# Antibody Fv designs against a four helix bundle protein

The target is a four helix bundle protein from a Phycisphaeraceae bacterium.

Target sequence: MPLDASYKKLPACRTSMRLASAVYALTRHFPDDEKSGLSATLKRSAAALPTRLAESHQAADPDGSARAIDGAQTALRELGAYLDVAQRLRMTSRWRFRAARRQADKLADRLGAMVDRLSEADAERIS

Starting Fv, numbered sequentially along each chain: VH: QVQLVESGGGVVQPGRSLRLSCAASGFTFSDTDMHWVRQAPGKGLEWVALIRSDGSKKYYSDSVKGRFTISRDNSKNTLYLQLKSLRPDDTAVYYCVGTRKLGWSDSFAHWGQGTLVTVSS VL: DIQMTQSPSSLSASIGDRVTITCRASRHVARRLNWYQHKPGRAPKLLIYEASNLHAGVPSRFSGSGSGTDFTFTISSLQPEDFATYYCQQTRSALSAFGGGTKVDIK

Predicted complex (target, then binder):
């Protein structure tokens, strides 16, 4: 099965861009003295997710797809950890984190679906 | 409490058939992908077959493809394995296995006690 | 097909020893690798999922590491109940596969 021709149309890619937007919006409410610290780290981490998904879409074979999906899952775990730190440190009110967490949860579900599809594609190509 | 109980094993001659059953309880069977795994005497674990929770897809190892059929009856919480054209190297303990999604993939979290199939003249 | 090569096939160890088992996949499996313990007359038991996560109720002396193609399973201080055969399993493909097993015997 050939890969999708455009990564921007993938549900996971759209969700990763919404997550990045939500993180950028969230960090505007952080204290000014955190703009170069935790805020910058959060934005960089969230912006990396679309890049990881582009790598998955451009992969020529299932092994490349597996590596790229793993990279995206790792980046999402890291972003989740940074969000947890920011919320525990009360960088802004708890309710302001909800949009970013909602998009992160959706992306986790999308990545899970991609793992499921890879698992079945491997098996069906061989059988 | 999750319970998987295999039955239907026994001693059969080469070329004959057997049907294994696995009675499941303690979890929502109809939401669970199910597997068979076997272990021949003195050998390691060998994955045999998978059936998806709704029965829509079935997968087999090359060693049994064309001879074994996995099936399920969700109304009876029962998994089946039909073994046809049995060979001596199909001699093994056959385990019924239920999965749990742990992290991003399914893990073989629930195992039955096994049922022995012996294929000999 | 994703083949799993497990090493060593057997080893002898004393109570208290650190035991290390390796598993190599023929293709990249990311972190989709599980470890099982199997004792004669019993069903296999899941110990570790996704390369490094302990399943509920598994003692902390068990650990796993690795990603991609090379994986390591460690028992930090071998206990009498740990003498068993250990298997790795790739879960990347629906056509799953186990390693050949490592029998851990008392020295």
């Amino acid at each position: 099965m050939p890969l999708d021709a455009s990564y921007k149309k993938l549900p996971a890619c759209r969700t990763s861009m919404r997550l990045a937007s939500a993180v950028y919006a969230l960090t505007r409410h952080f204290p000014d003295d955190e703009k170069s610290g935790l805020s910058a780290t959060l934005k960089r981490s969230a912006a990396a997710l679309p890049t990881r998904l582009a790598e998955s879409h451009q992969a020529a074979d299932p092994d490349g797809s597996a590596r790229a999906i793993d990279g995206a899952q790792t980046a999402l775990r890291e972003l989740g950890a940074y969000l947890d730190v920011a919320q525990r440190l009360r960088m802004t009110s708890r309710w302001r984190f909800r949009a970013a967490r909602r998009q992160a949860d959706k992306l986790a579900d999308r990545l899970g679906a991609m793992v499921d599809r890879l698992s079945e594609a491997d098996a069906e190509r061989i059988s | 409490q999750v319970q998987l109980v295999e039955s239907g094993g026994g001693v059969v001659q080469p070329g004959r058939s057997l049907r294994l059953s696995c009675a499941a309880s303690g979890f929502t069977f109809s939401d669970t992908d199910m597997h068979w795994v076997r272990q021949a005497p003195g050998k390691g674990l060998e994955w045999v077959a998978l059936i998806r929770s709704d029965g829509s897809k079935k997968y087999y190892s090359d060693s049994v493809k064309g001879r074994f059929t996995i099936s399920r009856d969700n109304s009876k919480n029962t998994l089946y394995l039909q073994l046809k054209s049995l060979r001596p190297d199909d001699t093994a303990v056959y385990y019924c296995v239920g999965t749990r999604k742990l992290g991003w993939s399914d893990s073989f979290a629930h195992w039955g006690q096994g049922t022995l199939v012996t294929v000999s003249s | 097909d994703i083949q799993m090569t497990q090493s060593p096939s057997s080893l002898s160890a004393s109570i208290g020893d650190r035991v290390t088992i390796t598993c190599r996949a023929s293709r990249h499996v990311a972190r989709r690798l599980n470890w099982y313990q199997h004792k004669p007359g019993r069903a296999p038991k899941l110990l570790i999922y996704e390369a490094s996560n302990l399943h509920a109720g598994v003692p902390s002396r068990f650990s796993g590491s690795g990603s991609g193609t090379d994986f390591t399973f460690t028992i930090s201080s071998l206990q009498p109940e740990d003498f068993a055969t250990y298997y790795c399993q790739q879960t990347r493909s629906a056509l799953s596969a186990f390693g050949g097993g490592t029998k851990v015997d008392i020295k």

All structures and outcomes here are predicted by a model, and none has been measured experimentally.

## Light-chain CDR1 and the CDR3 loops

Round 1 swaps light-chain arginine 32 to glutamate, and the variant is far less likely to bind, by the model. Arg32 hydrogen-bonds to the target's Gln73 and rests against Val115. With glutamate the complex cannot be placed reliably, plausibly because a negative charge suits this largely acidic surface poorly.

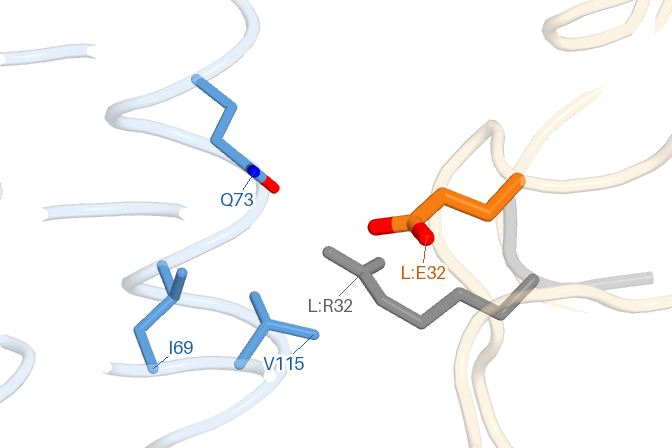
Light-chain arginine 32 to glutamate near target Ile69, Gln73 and Val115, with the old side chain gray, the new orange and target residues blue. Here and below, any dashes link polar atoms that lie close in one sampled model; only those that persist from model to model count as bonds in the text.

Round 2 pairs heavy-chain lysine 101 to arginine with light-chain alanine 94 to valine. The result is expected to be a stronger binder and becomes the incumbent. Arg101 keeps lysine's salt bridge to the target's Asp116. Where Ala94 hydrogen-bonded through its backbone to target Ser119, Val94 lies against Ser119 and Glu120. The added packing may help, but neither swap can be credited alone.

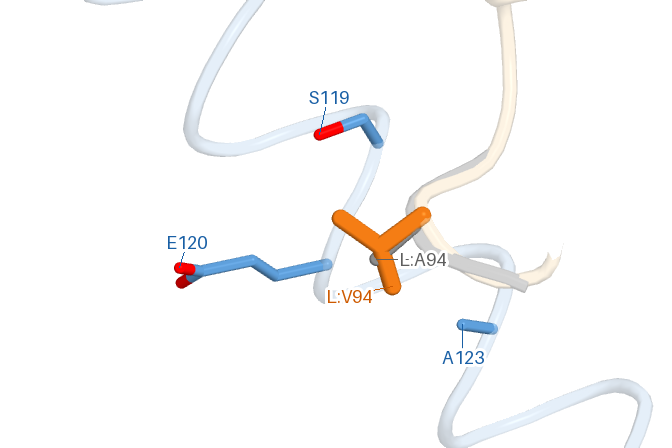
Light-chain alanine 94 to valine, with target Ser119, Glu120 and Ala123.

In round 3, light-chain arginine 92 to serine gives what is expected to be a weaker binder. Arg92 forms salt bridges with the target's Asp63 and Asp122 and touches Ala66, whereas serine only grazes Ser119. Light-chain Arg27 also loses its bridge to Asp63, so this incumbent seems to depend on that charged cluster.

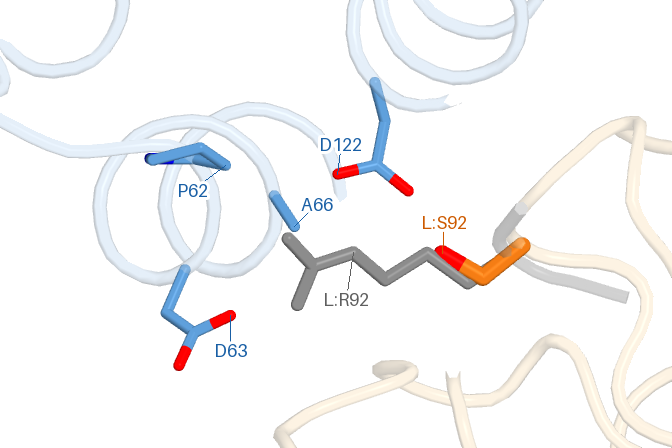
Light-chain arginine 92 to serine, with target Pro62, Asp63, Ala66 and Asp122.

Round 4 combines light-chain arginine 92 to serine with light-chain leucine 95 to glutamate. By the model, binding is much less likely. Leu95 covers the target's Ala123, and the variant has no dependable docked structure. Since the serine alone costs less, glutamate probably adds harm by replacing a nonpolar contact with charge near acidic residues.

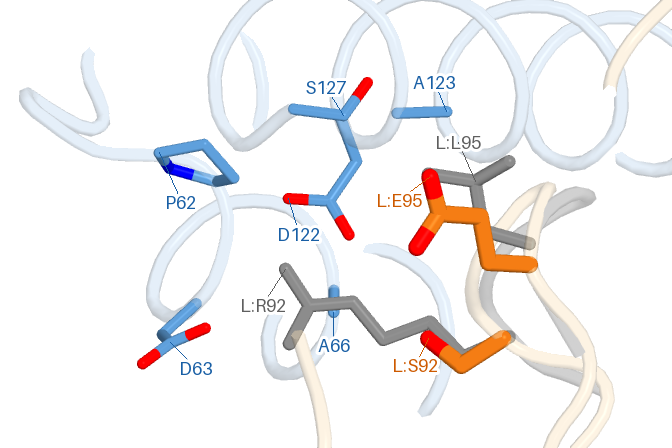
Light-chain arginine 92 to serine and leucine 95 to glutamate, overlaid on the earlier design's pose, with target Pro62, Asp63, Ala66, Asp122, Ala123 and Ser127.

Round 5 brings heavy-chain arginine 101 to asparagine and light-chain histidine 28 to tryptophan, and predicted binding is about unchanged. Asn101 gives up the salt bridge to the target's Asp116. Trp28 spreads over target Ala66, Arg67 and Asp70, where histidine met just Arg67. Gain and loss may cancel, and the incumbent stays.

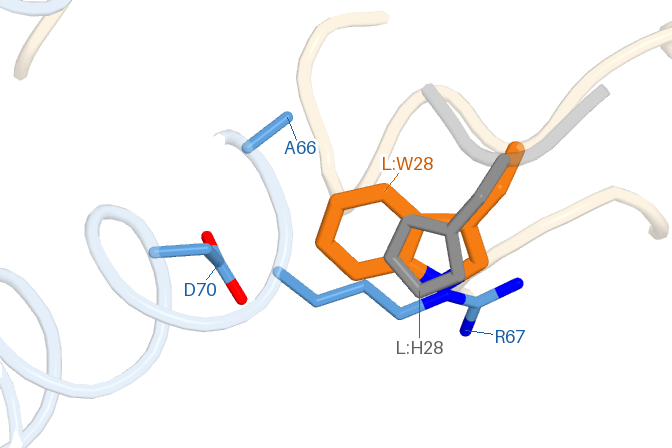
Light-chain histidine 28 to tryptophan, with target Ala66, Arg67 and Asp70.

Round 6 tries heavy-chain tyrosine 59 to phenylalanine with light-chain valine 94 to proline. A weaker binder is expected. Phe59 meets the target's Ala123, where tyrosine skimmed Glu120 and Glu124, and Pro94 adds Ala123 to valine's contacts. However, light-chain Arg92 stops nestling against target Asp63 and Ala66. Proline's rigid backbone might shift the loop, though the pairing leaves the cause open.

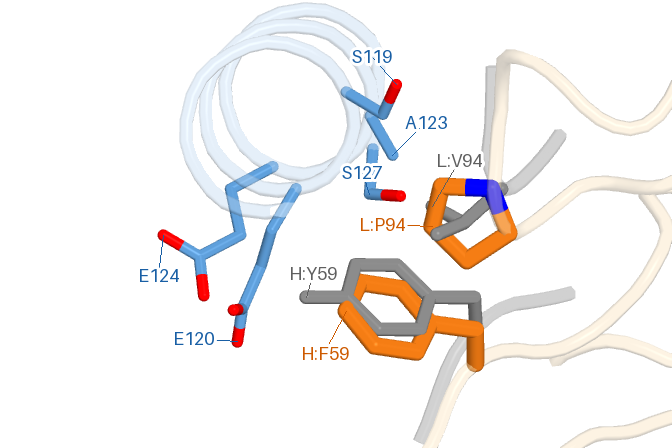
Light-chain valine 94 to proline and heavy-chain tyrosine 59 to phenylalanine, with target Ser119, Glu120, Ala123, Glu124 and Ser127.

With round 7's swaps, light-chain arginine 31 to tyrosine and leucine 95 to serine, the design is far less likely to bind, by the model. Arg31 sits near the target's like-charged Arg77, yet relieving that repulsion brings no visible benefit, as the variant finds no trustworthy placement. Losing Leu95's nonpolar contact with target Ala123 may matter, but either swap could be responsible.

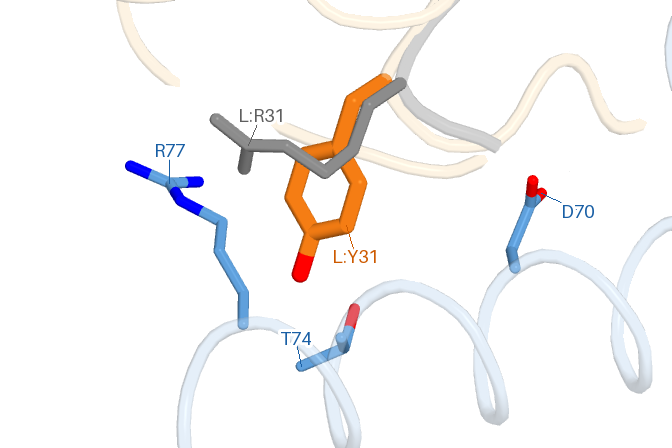
Light-chain arginine 31 to tyrosine, with target Asp70, Thr74 and Arg77.

Round 8 changes light-chain arginine 27 to isoleucine and leucine 95 to valine, yielding what is expected to be a weaker binder. Ile27 merely brushes the target's Ile126, forfeiting arginine's salt bridges to Asp63 and Asp122, while Val95 still reaches Ala123. Light-chain Arg31 gains a bridge to target Asp70, apparently without making up the loss. The missing charge at 27 is the likelier cause, though it is not isolated.

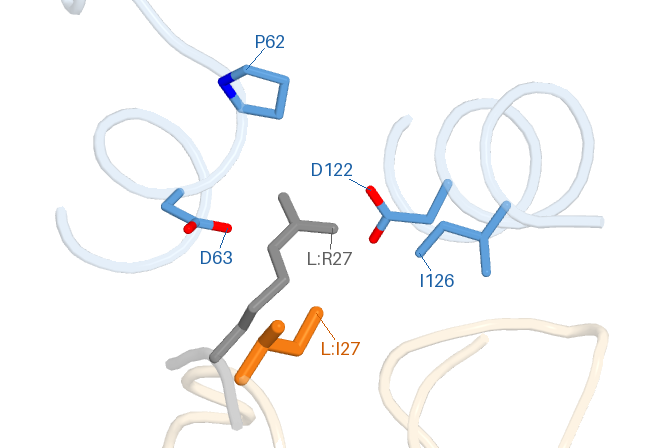
Light-chain arginine 27 to isoleucine, with target Pro62, Asp63, Asp122 and Ile126.

Round 9 swaps light-chain alanine 30 to isoleucine. This design is expected to be a stronger binder and takes over as incumbent. Alanine touches only the target's Asp70, while isoleucine also reaches Ala66, Ile69 and Val115, probably filling a hydrophobic patch between helices. Nearby, light-chain His28 gains a hydrogen bond to Asp70, and light-chain Arg32 trades its bond with target Gln73 for one to the backbone of Gly112.

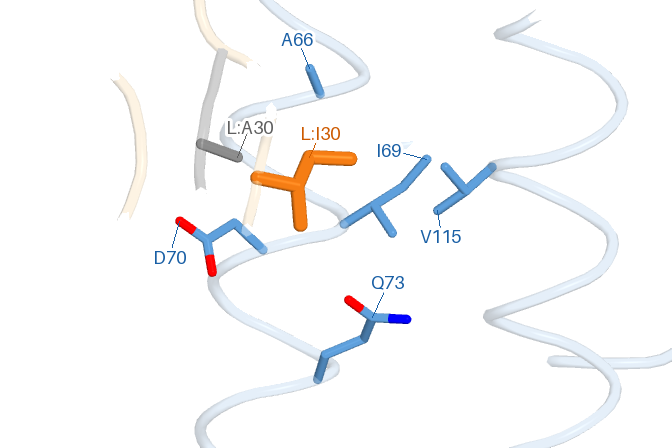
Light-chain alanine 30 to isoleucine, with target Ala66, Ile69, Asp70, Gln73 and Val115.

In round 10, light-chain arginine 92 to glycine leaves the design about as likely to bind, by the model, and is not kept. The salt bridges from light-chain Arg92 and Arg27 to the target's Asp63 vanish, while light-chain His28 gains a backbone hydrogen bond to it. Unlike in round 3, Arg92 here pairs with Asp63 alone, so there may be less to lose.

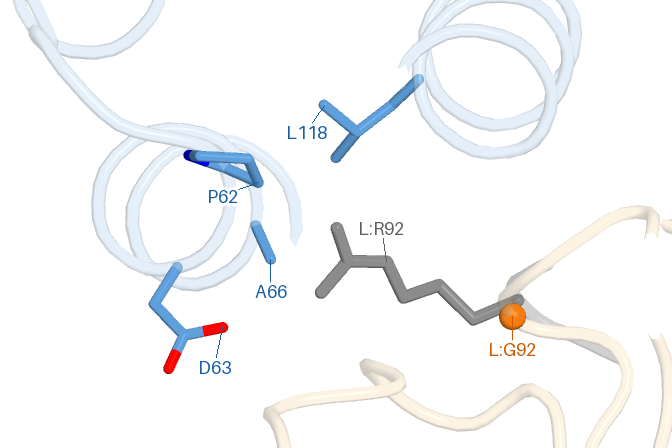
Light-chain arginine 92 to glycine, with target Pro62, Asp63, Ala66 and Leu118.

## Heavy-chain CDR2 and light-chain CDR3 along the target's last helix

Round 11 makes heavy-chain tyrosine 59 to isoleucine and light-chain serine 93 to aspartate together. The variant is expected to be a much weaker binder. Ile59 scarcely reaches the target's Ala123, which tyrosine covered. Ser93 lay lightly against target Ser119, but Asp93 puts negative charge beside Asp122. Heavy-chain Lys57 also loses target Glu120, and light-chain Leu95 leaves Ala123. Repulsion and poorer packing could both contribute.

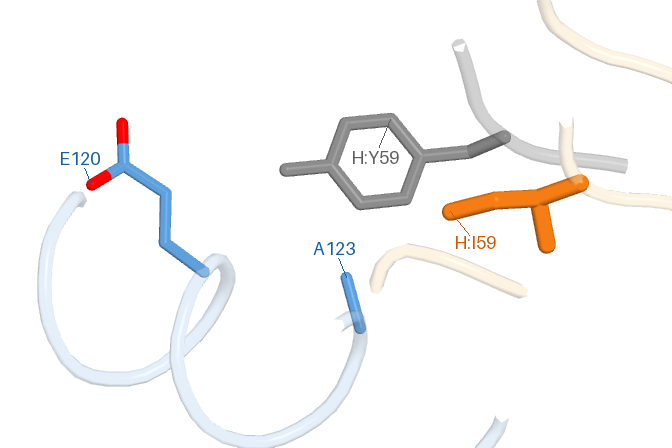
Heavy-chain tyrosine 59 to isoleucine, with target Glu120 and Ala123.

Round 12, light-chain valine 94 to phenylalanine, makes binding less likely, by the model. The ring still meets the target's Ser119 and Glu120, but valine's backbone hydrogen bond to Ser119 disappears, as do the salt bridges from heavy-chain Arg52 and Lys57 to Glu120. The bulkier side chain probably crowds this spot.

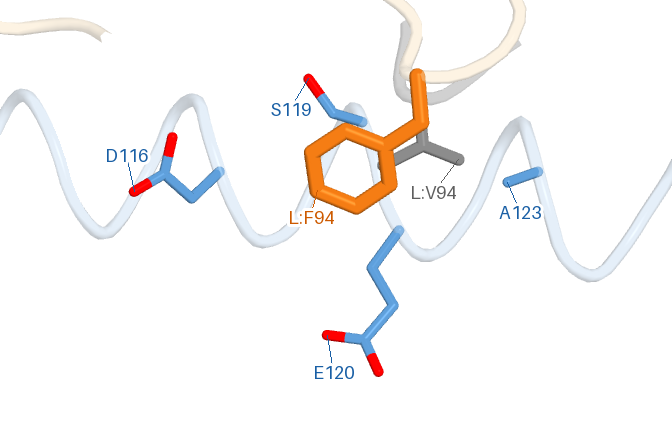
Light-chain valine 94 to phenylalanine, with target Asp116, Ser119, Glu120 and Ala123.

Round 13 tests heavy-chain tyrosine 59 to phenylalanine alone, and the variant is expected to bind about as well as the incumbent, which stays. The ring keeps the target's Ala123 and adds Glu120, so the hydroxyl looks dispensable. This points toward proline in round 6, although the incumbent differed then.

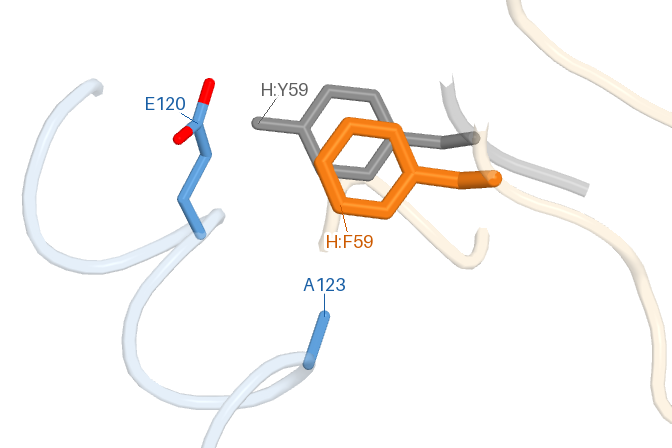
Heavy-chain tyrosine 59 to phenylalanine, with target Glu120 and Ala123.

For round 14, heavy-chain lysine 57 to arginine, the model sees no real change in the likelihood of binding. Either residue forms salt bridges with the target's Glu120 and Glu124, suggesting that charge matters more than shape here. Lysine is retained.

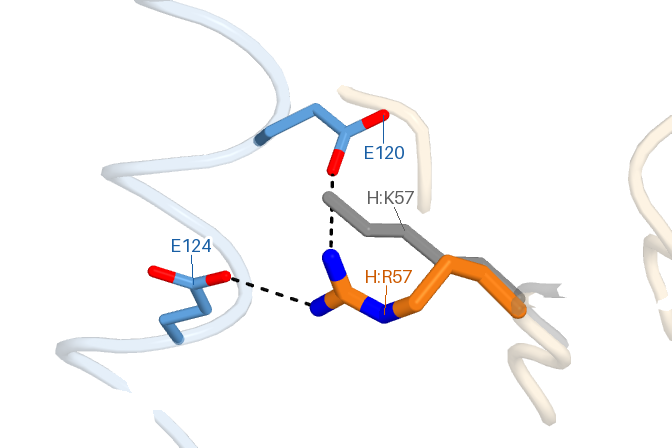
Heavy-chain lysine 57 to arginine, with target Glu120 and Glu124.

## Heavy-chain CDR3 and CDR2

Round 15 swaps heavy-chain tryptophan 104 to glutamine. A stronger binder is expected, and it becomes the incumbent. Both side chains rest against the target's Ala108, so the contacts do not explain the gain. A smaller, polar residue may simply be easier to accommodate.

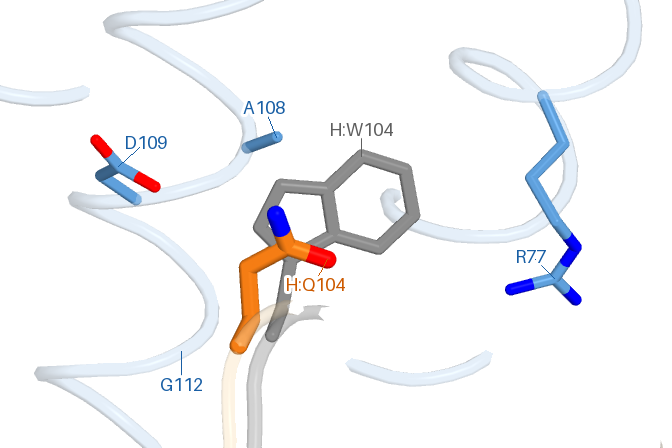
Heavy-chain tryptophan 104 to glutamine, with target Arg77, Ala108, Asp109 and Gly112.

Round 16 changes heavy-chain tyrosine 59 to histidine, with predicted binding strength holding about level. Histidine preserves the contact with the target's Ala123 and adds a hydrogen bond to Glu120, which may only replace bonds to water. Tyrosine stays.

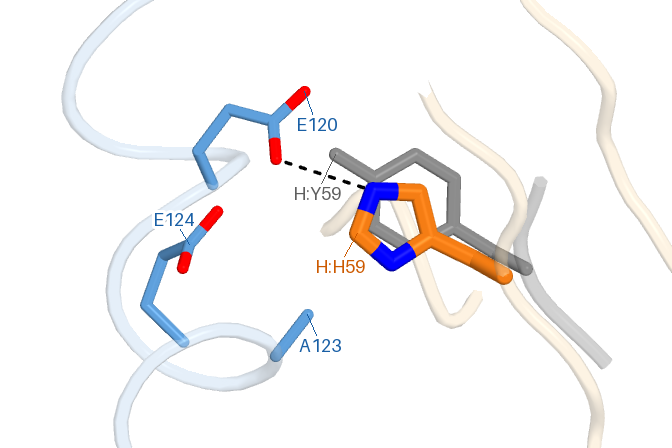
Heavy-chain tyrosine 59 to histidine, with target Glu120, Ala123 and Glu124.

## What the target wants from a binder

The best design comes from round 15 and carries heavy-chain Arg101 and Gln104 with light-chain Ile30 and Val94. It is expected to be a far stronger binder than the starting Fv, and its interface is predicted with confidence.

Final sequence: VH: QVQLVESGGGVVQPGRSLRLSCAASGFTFSDTDMHWVRQAPGKGLEWVALIRSDGSKKYYSDSVKGRFTISRDNSKNTLYLQLKSLRPDDTAVYYCVGTRRLGQSDSFAHWGQGTLVTVSS VL: DIQMTQSPSSLSASIGDRVTITCRASRHVIRRLNWYQHKPGRAPKLLIYEASNLHAGVPSRFSGSGSGTDFTFTISSLQPEDFATYYCQQTRSVLSAFGGGTKVDIK

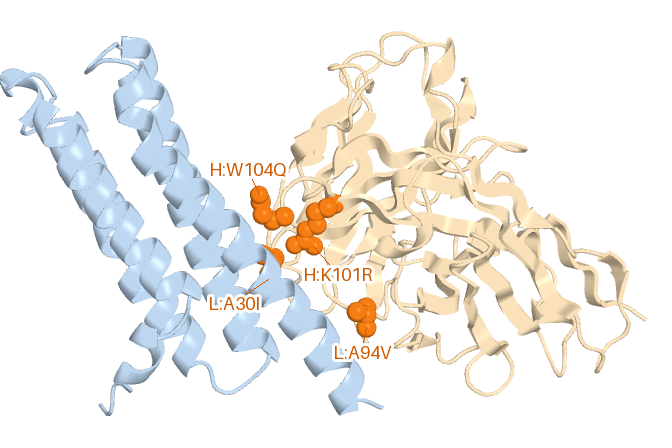
The final complex, with the target pale blue, the binder pale orange and side chains that differ from the start as orange spheres.

The predictions favor positive side chains facing the target's acidic residues: light-chain Arg27 at Asp63 and Asp122, light-chain Arg32 and heavy-chain Arg101 at Asp116, and heavy-chain Arg52 and Lys57 at Glu120. Light-chain Arg92 also pairs with Asp63, though its importance seems to depend on context.

Among these charges, they favor moderately sized hydrophobic residues on the light chain: isoleucine at 30 against target Ala66 and Val115, valine at 94 against Ser119 and Glu120, and leucine at 95 over Ala123. On the heavy chain, tyrosine, phenylalanine and histidine serve similarly at 59, and glutamine is preferred to tryptophan at 104.

They disfavor acidic residues at light-chain 32 and 95 and a bulky ring at light-chain 94. Aspartate at light-chain 93 and proline at light-chain 94 also look best avoided, although each appears only alongside another swap.